The target is a putative restriction endonuclease domain-containing protein from a candidate division KSB1 bacterium.

Target sequence: MAPDLAIEILSPSASFDKVMEKVEEYLPAGVKIVWLIISSTREVLACKPEGKHSVRDVLTAPELLPGFALPVQDIFAGVEAAPVSQ

Starting nanobody, numbered sequentially along the chain: EVQLVESGGGLVQPGGSLRLSCAASDYISSFLYMGWYRQAPGKGREFVAAIYSSGSTRYADSVKGRFTISRDNSKNTVYLQMNSLRAEDTAVYYCAALRLEDFTRVYWGQGTQVTVSS

The two are predicted to dock like this:
């Protein structure tokens, strides 16, 4: 069973092309939204069947979690606490 | 794999109180977001309350002032204190969590029933 939401992290060492291949596999499999966390630009790419949208302020997911709102800065506060980013 | 287990549901009279618990199989300090949702029969899933890794909280307008979300990191548990319960609060309550570190998906519990009736 495909999840409603998938989260992928683009670390500095990861291949963008390989991560995007995974994203393009998720959506046809029935995943409603994929969040690609891009640490280098401090943004999230919200990927849906109808398109992709870059988010820098507040993530929402009305298709899955009505009323959900996650400040993007909260995501990266946890990432910046990591000792090494490779 | 992270597991979430809800508990504390039950039958209660209007005006009563319940405290729901969501125990996680891993440290809750590693989650960006833990929240409560509810679903009444024949209706969509509705946001109730959330607590973020920062400690910030959010509430649906329908429960603000009556419900309080909190967490206890030493017990890996998130709580929903529900006061002044009303018939319209009747639903299955679900715990949800988001975790960044293992790029895993939204975790959901199996739900706990809350019934408010006189």

Every structure and every effect on binding described here is a computer prediction, not a measurement.

## Positions 32 and 98

What does L32I/L98K do to the starting design? Predicted affinity is lower. Originally, L32 in CDR1 rests on target I75, and L98 in CDR3 on target W35 and F68. The candidate has no reliably modelled pose, though a charged lysine would plausibly suit that aromatic patch poorly. The start remains the working design.

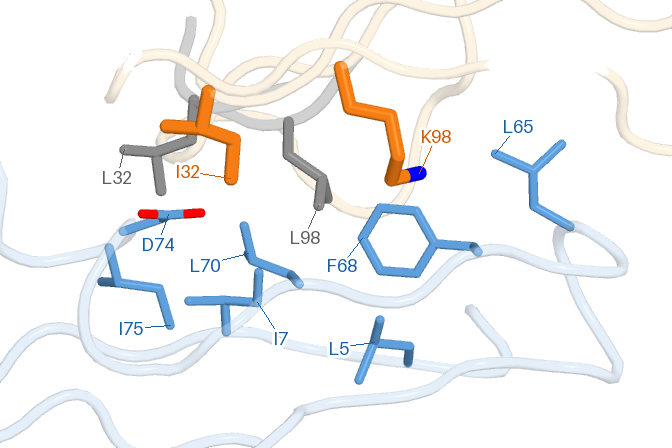
L32I/L98K near target F68 and I75, with old side chains gray, new ones orange and target residues blue. In every panel, a dashed line is a polar contact in that particular model; the text counts only contacts that most of the models share.

## Positions 29 and 102

How does S29D/D102S fare? The predicted effect is positive, making this the working design. Binder position 29 has no consistent target contact before or after. In CDR3, D102 had none either, but S102 forms a backbone-to-backbone hydrogen bond with target I7, which may anchor the loop. Binder Y37 also gains a hydrogen bond to the backbone of target P66.

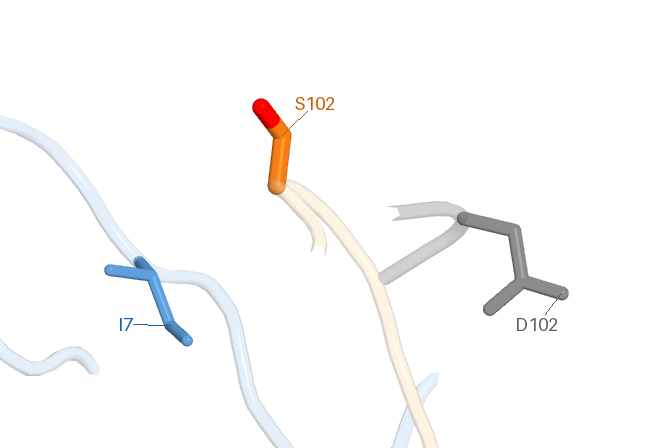
D102S beside target I7, with the old binder overlaid on the new pose.

## Positions 103 to 105

What follows from F103G/T104G/R105S in CDR3? Predicted affinity is much higher, and all three replacements are carried forward. Previously, F103 lay against target P3, A6 and Y26, T104 paired with the backbone of target D4 and L5, and R105 touched target D4.

The pose shifts: both glycines now pair with the backbone of target I7, and S105 hydrogen-bonds to that of target L5. Small, flexible residues probably let the loop lie closely along this strand.

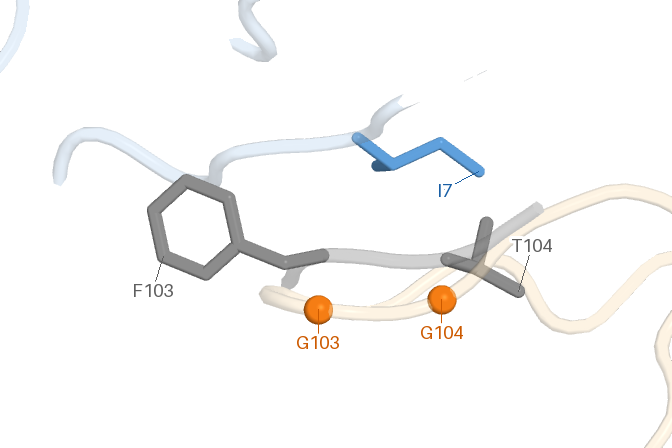
F103G/T104G beside target I7, with the old binder overlaid on the new pose.

## Positions 101 and 106

What about E101A/V106I? Predicted affinity rises, and the working design takes both. Binder position 101 only grazes target I7 and I9 either way. I106 keeps the valine's contacts with target L5 and L65 and also reaches L64. Its extra carbon may fill this leucine cluster better, although losing the glutamate could contribute too.

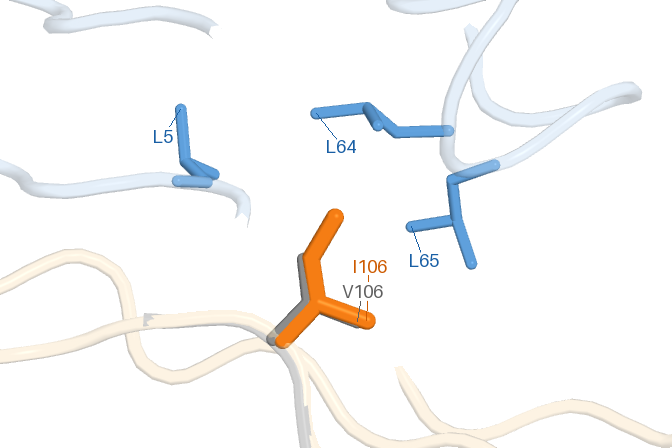
V106I among target L5, L64 and L65.

## Positions 96, 102 and 104

Does A96N/S102L/G104E change the picture? The predicted effect is strongly negative, so the working design stands. Binder position 96 stays marginal to target L65. S102, by now hydrogen-bonded to the backbone of target I9, loses that bond as leucine. E104 trades pairing with target I7 for a bond to the backbone of target D4, bringing like charges together in a shifted pose. Lost strand bonds and repulsion are both plausible causes.

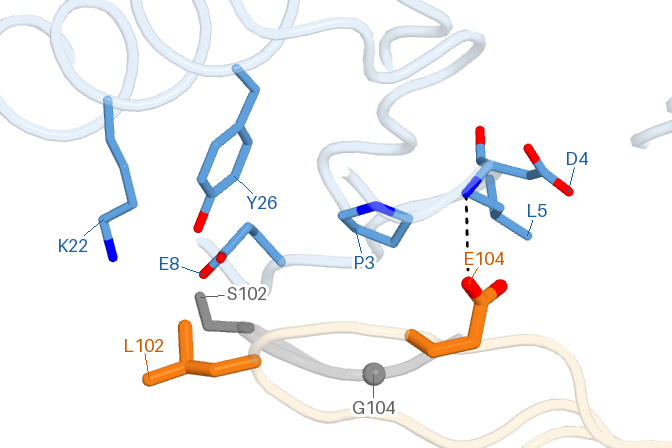
S102L/G104E near target P3, D4 and E8, with the old binder overlaid on the new pose.

## Positions 58 and 101

Where does R58L/A101L lead? To much lower predicted affinity, and neither replacement is kept. R58 in CDR2 skims target G67 and A69, whereas leucine skims only G67. Binder position 101 remains at the fringe of target I7 and I9. These faint contacts do not explain the drop.

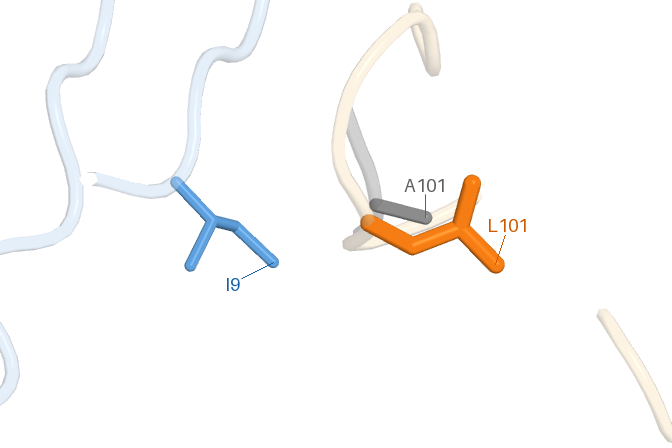
A101L beside target I9.

## Positions 33 and 102

How does Y33W/S102P compare? Its predicted effect is negative, and it is set aside. Binder Y33 contacts target L65 and F68, while tryptophan retains only F68. P102 rests against target I9 without serine's hydrogen bond, consistent with proline having neither a hydroxyl nor a backbone NH.

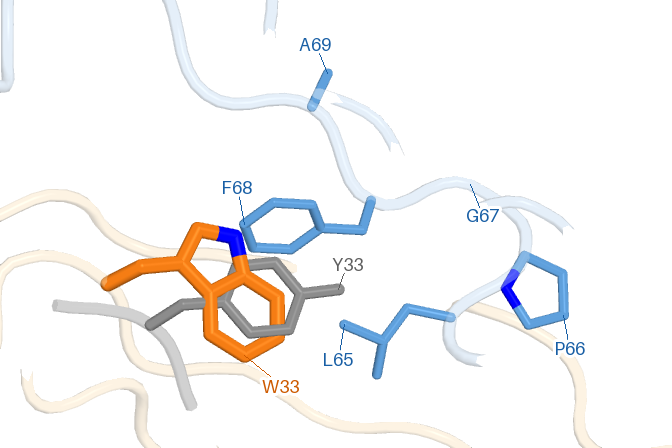
Y33W near target L65 and F68.

## Positions 101 and 104

What happens with A101E/G104S? Predicted affinity falls, leaving the working design unchanged. The restored glutamate hardly meets target I7 and I9, just like alanine, and S104 preserves glycine's backbone pairing with target I7. Binder L100 does lose its contact with that isoleucine, suggesting a subtle change in how the loop sits.

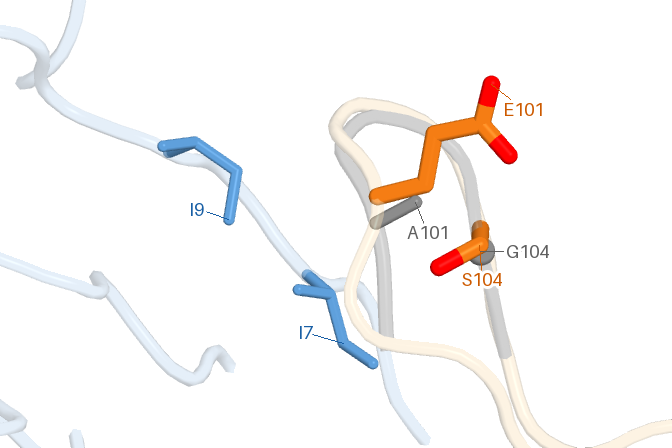
A101E/G104S beside target I7 and I9.

## Positions 98, 100 and 101

What is the effect of L98P/L100I/A101M? It is predicted to be negative, and the candidate is dropped. P98 keeps the leucine's contacts with target L65 and F68 but loses W35. I100 holds target W35 while exchanging I7 and I75 for I37, and M101 stays peripheral. All three remain nonpolar, so shape may matter as well as hydrophobicity.

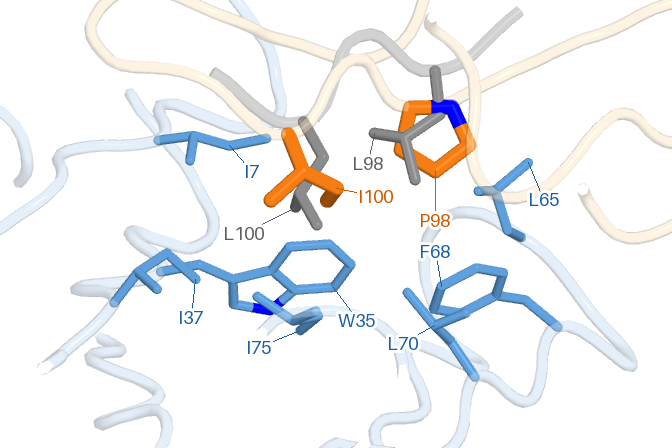
L98P/L100I near target I7, W35, I37 and F68.

## Positions 52, 58 and 96

How does Y52F/R58Y/A96I turn out? Predicted affinity drops sharply, so nothing carries forward. Y52 in CDR2 lies on target F68 and hydrogen-bonds to the backbone of target A69. Phenylalanine, lacking the hydroxyl, loses both and meets target L70 instead, which may account for part of the drop. Binder Y58 finds no stable contact, and I96, like alanine, just brushes target L65.

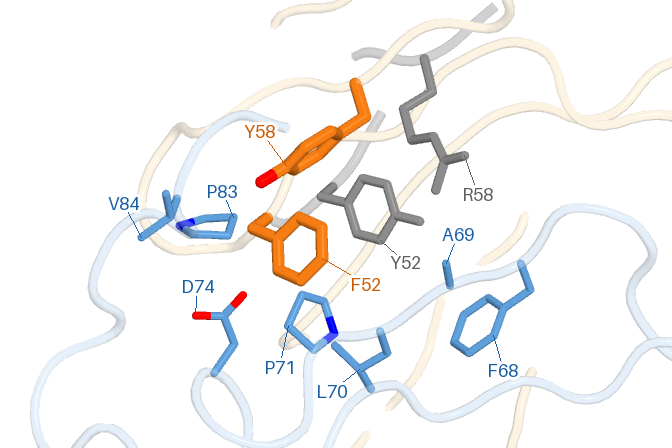
Y52F/R58Y near target F68, A69 and L70.

## Positions 52, 101 and 106

What does Y52L/A101S/I106L bring? A large negative predicted effect, and the working design holds. L52 gives up tyrosine's contacts with target F68 and A69 for L70 and D74. Binder position 101 remains marginal. L106 touches target L5 and L65 but misses L64, hinting that isoleucine's branching fits better.

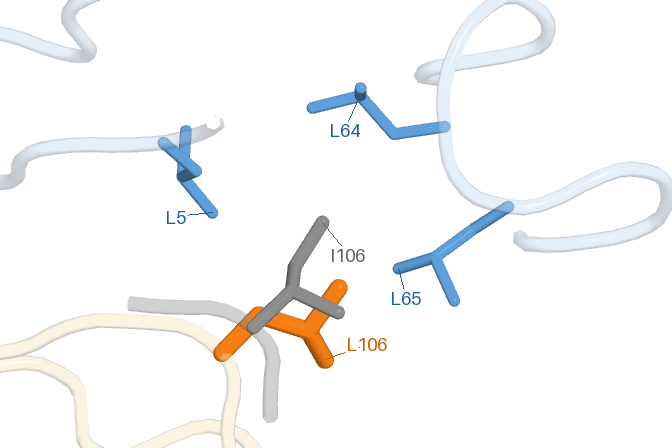
I106L among target L5, L64 and L65.

## Positions 100, 105 and 106

And L100G/S105G/I106A? Predicted affinity is far lower, and the replacements are discarded. G100 loses the leucine's packing against target I7, W35 and I75, and G105 loses serine's bond to target L5. A106 pairs with the backbone of target L5 but no longer packs into the leucine cluster. Trimming these side chains probably leaves hydrophobic surface uncovered.

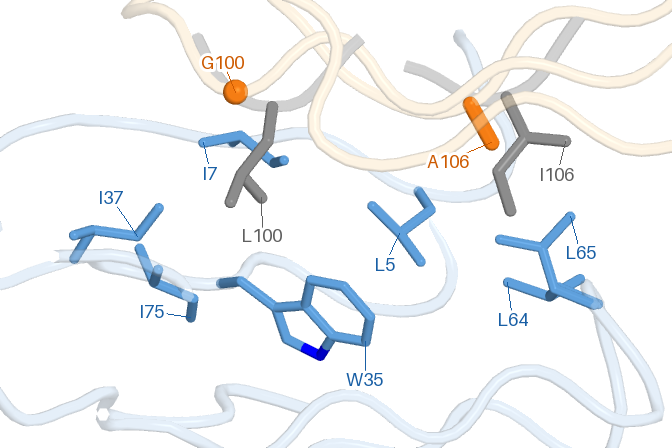
L100G/I106A near target L5, I7, W35 and L65.

## Positions 58 and 100

What comes of R58G/L100T? The predicted effect is markedly negative, so the working design stays. G58 loses arginine's light touch on target G67 and A69. T100 only grazes target I7, I9 and I37, where leucine nestled against I7, W35 and I75. Threonine is probably too short and polar for this patch.

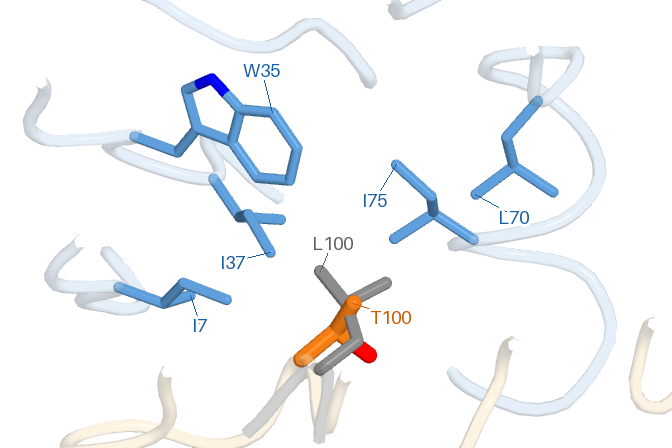
L100T near target I7, W35, I37 and I75.

## Positions 33, 103 and 106

How does Y33N/G103S/I106P perform? Predicted affinity falls steeply, and the candidate is not adopted. N33 scarcely reaches target F68, where tyrosine covered both it and L65. S103 touches target Y26 instead of pairing with I7, and P106 loses isoleucine's close fit among the target leucines. Packing and strand pairing suffer together, so the cause may be shared.

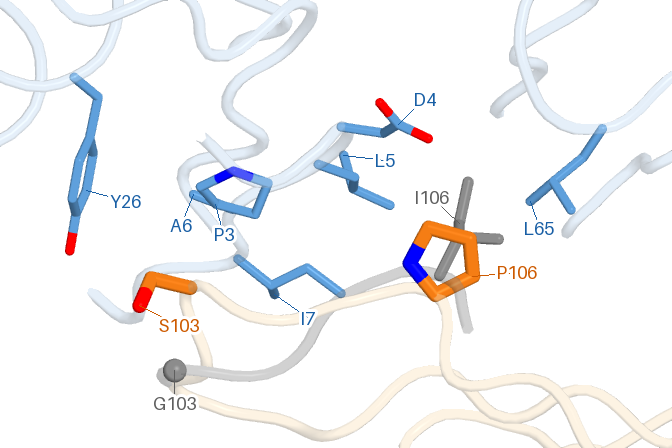
G103S/I106P near target L5, I7, Y26 and L65.

## Positions 58, 98 and 102

What does R58H/L98F/S102N do? It lowers predicted affinity greatly and is not kept. H58 loses arginine's faint contacts, while N102 retains the bond to target I9. F98 keeps target W35 and F68 but swaps L65 for I7. Binder L32 and Y33 lose target F68 and L65, respectively, perhaps because the larger ring disturbs nearby packing.

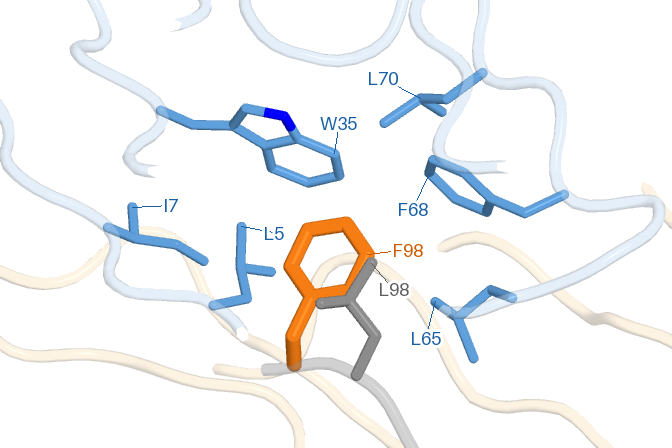
L98F near target I7, W35, L65 and F68.

## Positions 98 and 101

What is the result of L98I/A101L? The predicted effect is strongly negative, and the working design is retained. I98 touches the same target residues as leucine, W35, L65 and F68, and L101 stays peripheral. Elsewhere, binder L32 and Y52 come off target F68, and binder Y33 off target L65. The replacements' own contacts do not reveal why.

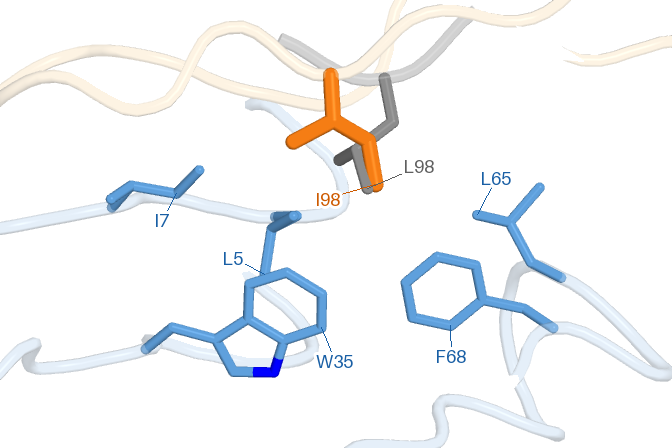
L98I near target W35, L65 and F68.

## The resulting design

The best design overall carries S29D/E101A/D102S/F103G/T104G/R105S/V106I. Its interface is confidently modelled, and its predicted affinity is much higher than the start's.

Final sequence: EVQLVESGGGLVQPGGSLRLSCAASDYIDSFLYMGWYRQAPGKGREFVAAIYSSGSTRYADSVKGRFTISRDNSKNTVYLQMNSLRAEDTAVYYCAALRLASGGSIYWGQGTQVTVSS

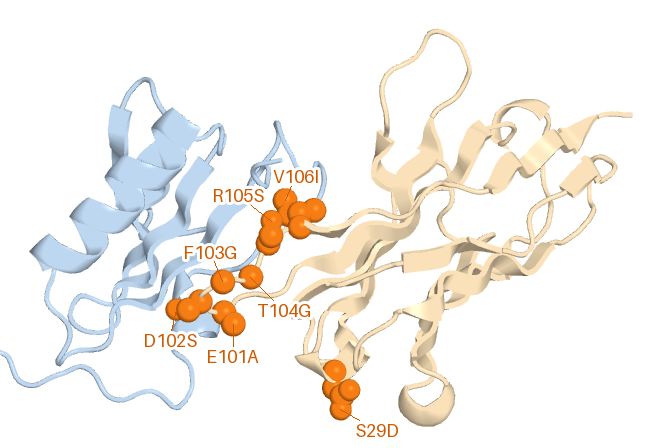
The whole final complex, with the target pale blue, the binder pale orange and side chains that differ from the start as orange spheres.

## What this target wants

The predictions favor a CDR3 that hydrogen-bonds along the backbone of target L5, I7 and I9, using the small binder residues S102, G103, G104 and S105. They also favor closely fitted hydrophobic side chains: binder L98 on target W35, L65 and F68, binder L100 on target I7, W35 and I75, and binder I106 on target L5, L64 and L65.

Around the target loop from L65 to L70, the preferred design keeps binder L32, Y33 and Y52, supported by framework Y37, F47 and W108. Its two tyrosines at 37 and 52 supply hydrogen bonds as well as packing.

The predictions argue against shrinking the hydrophobic anchors or making them polar, adding bulk at binder positions 102 to 104, and placing an acid near target D4. Binder R58 and A101 also seem worth keeping despite their faint contacts. Because replacements always came in groups, these preferences for individual positions remain inferences.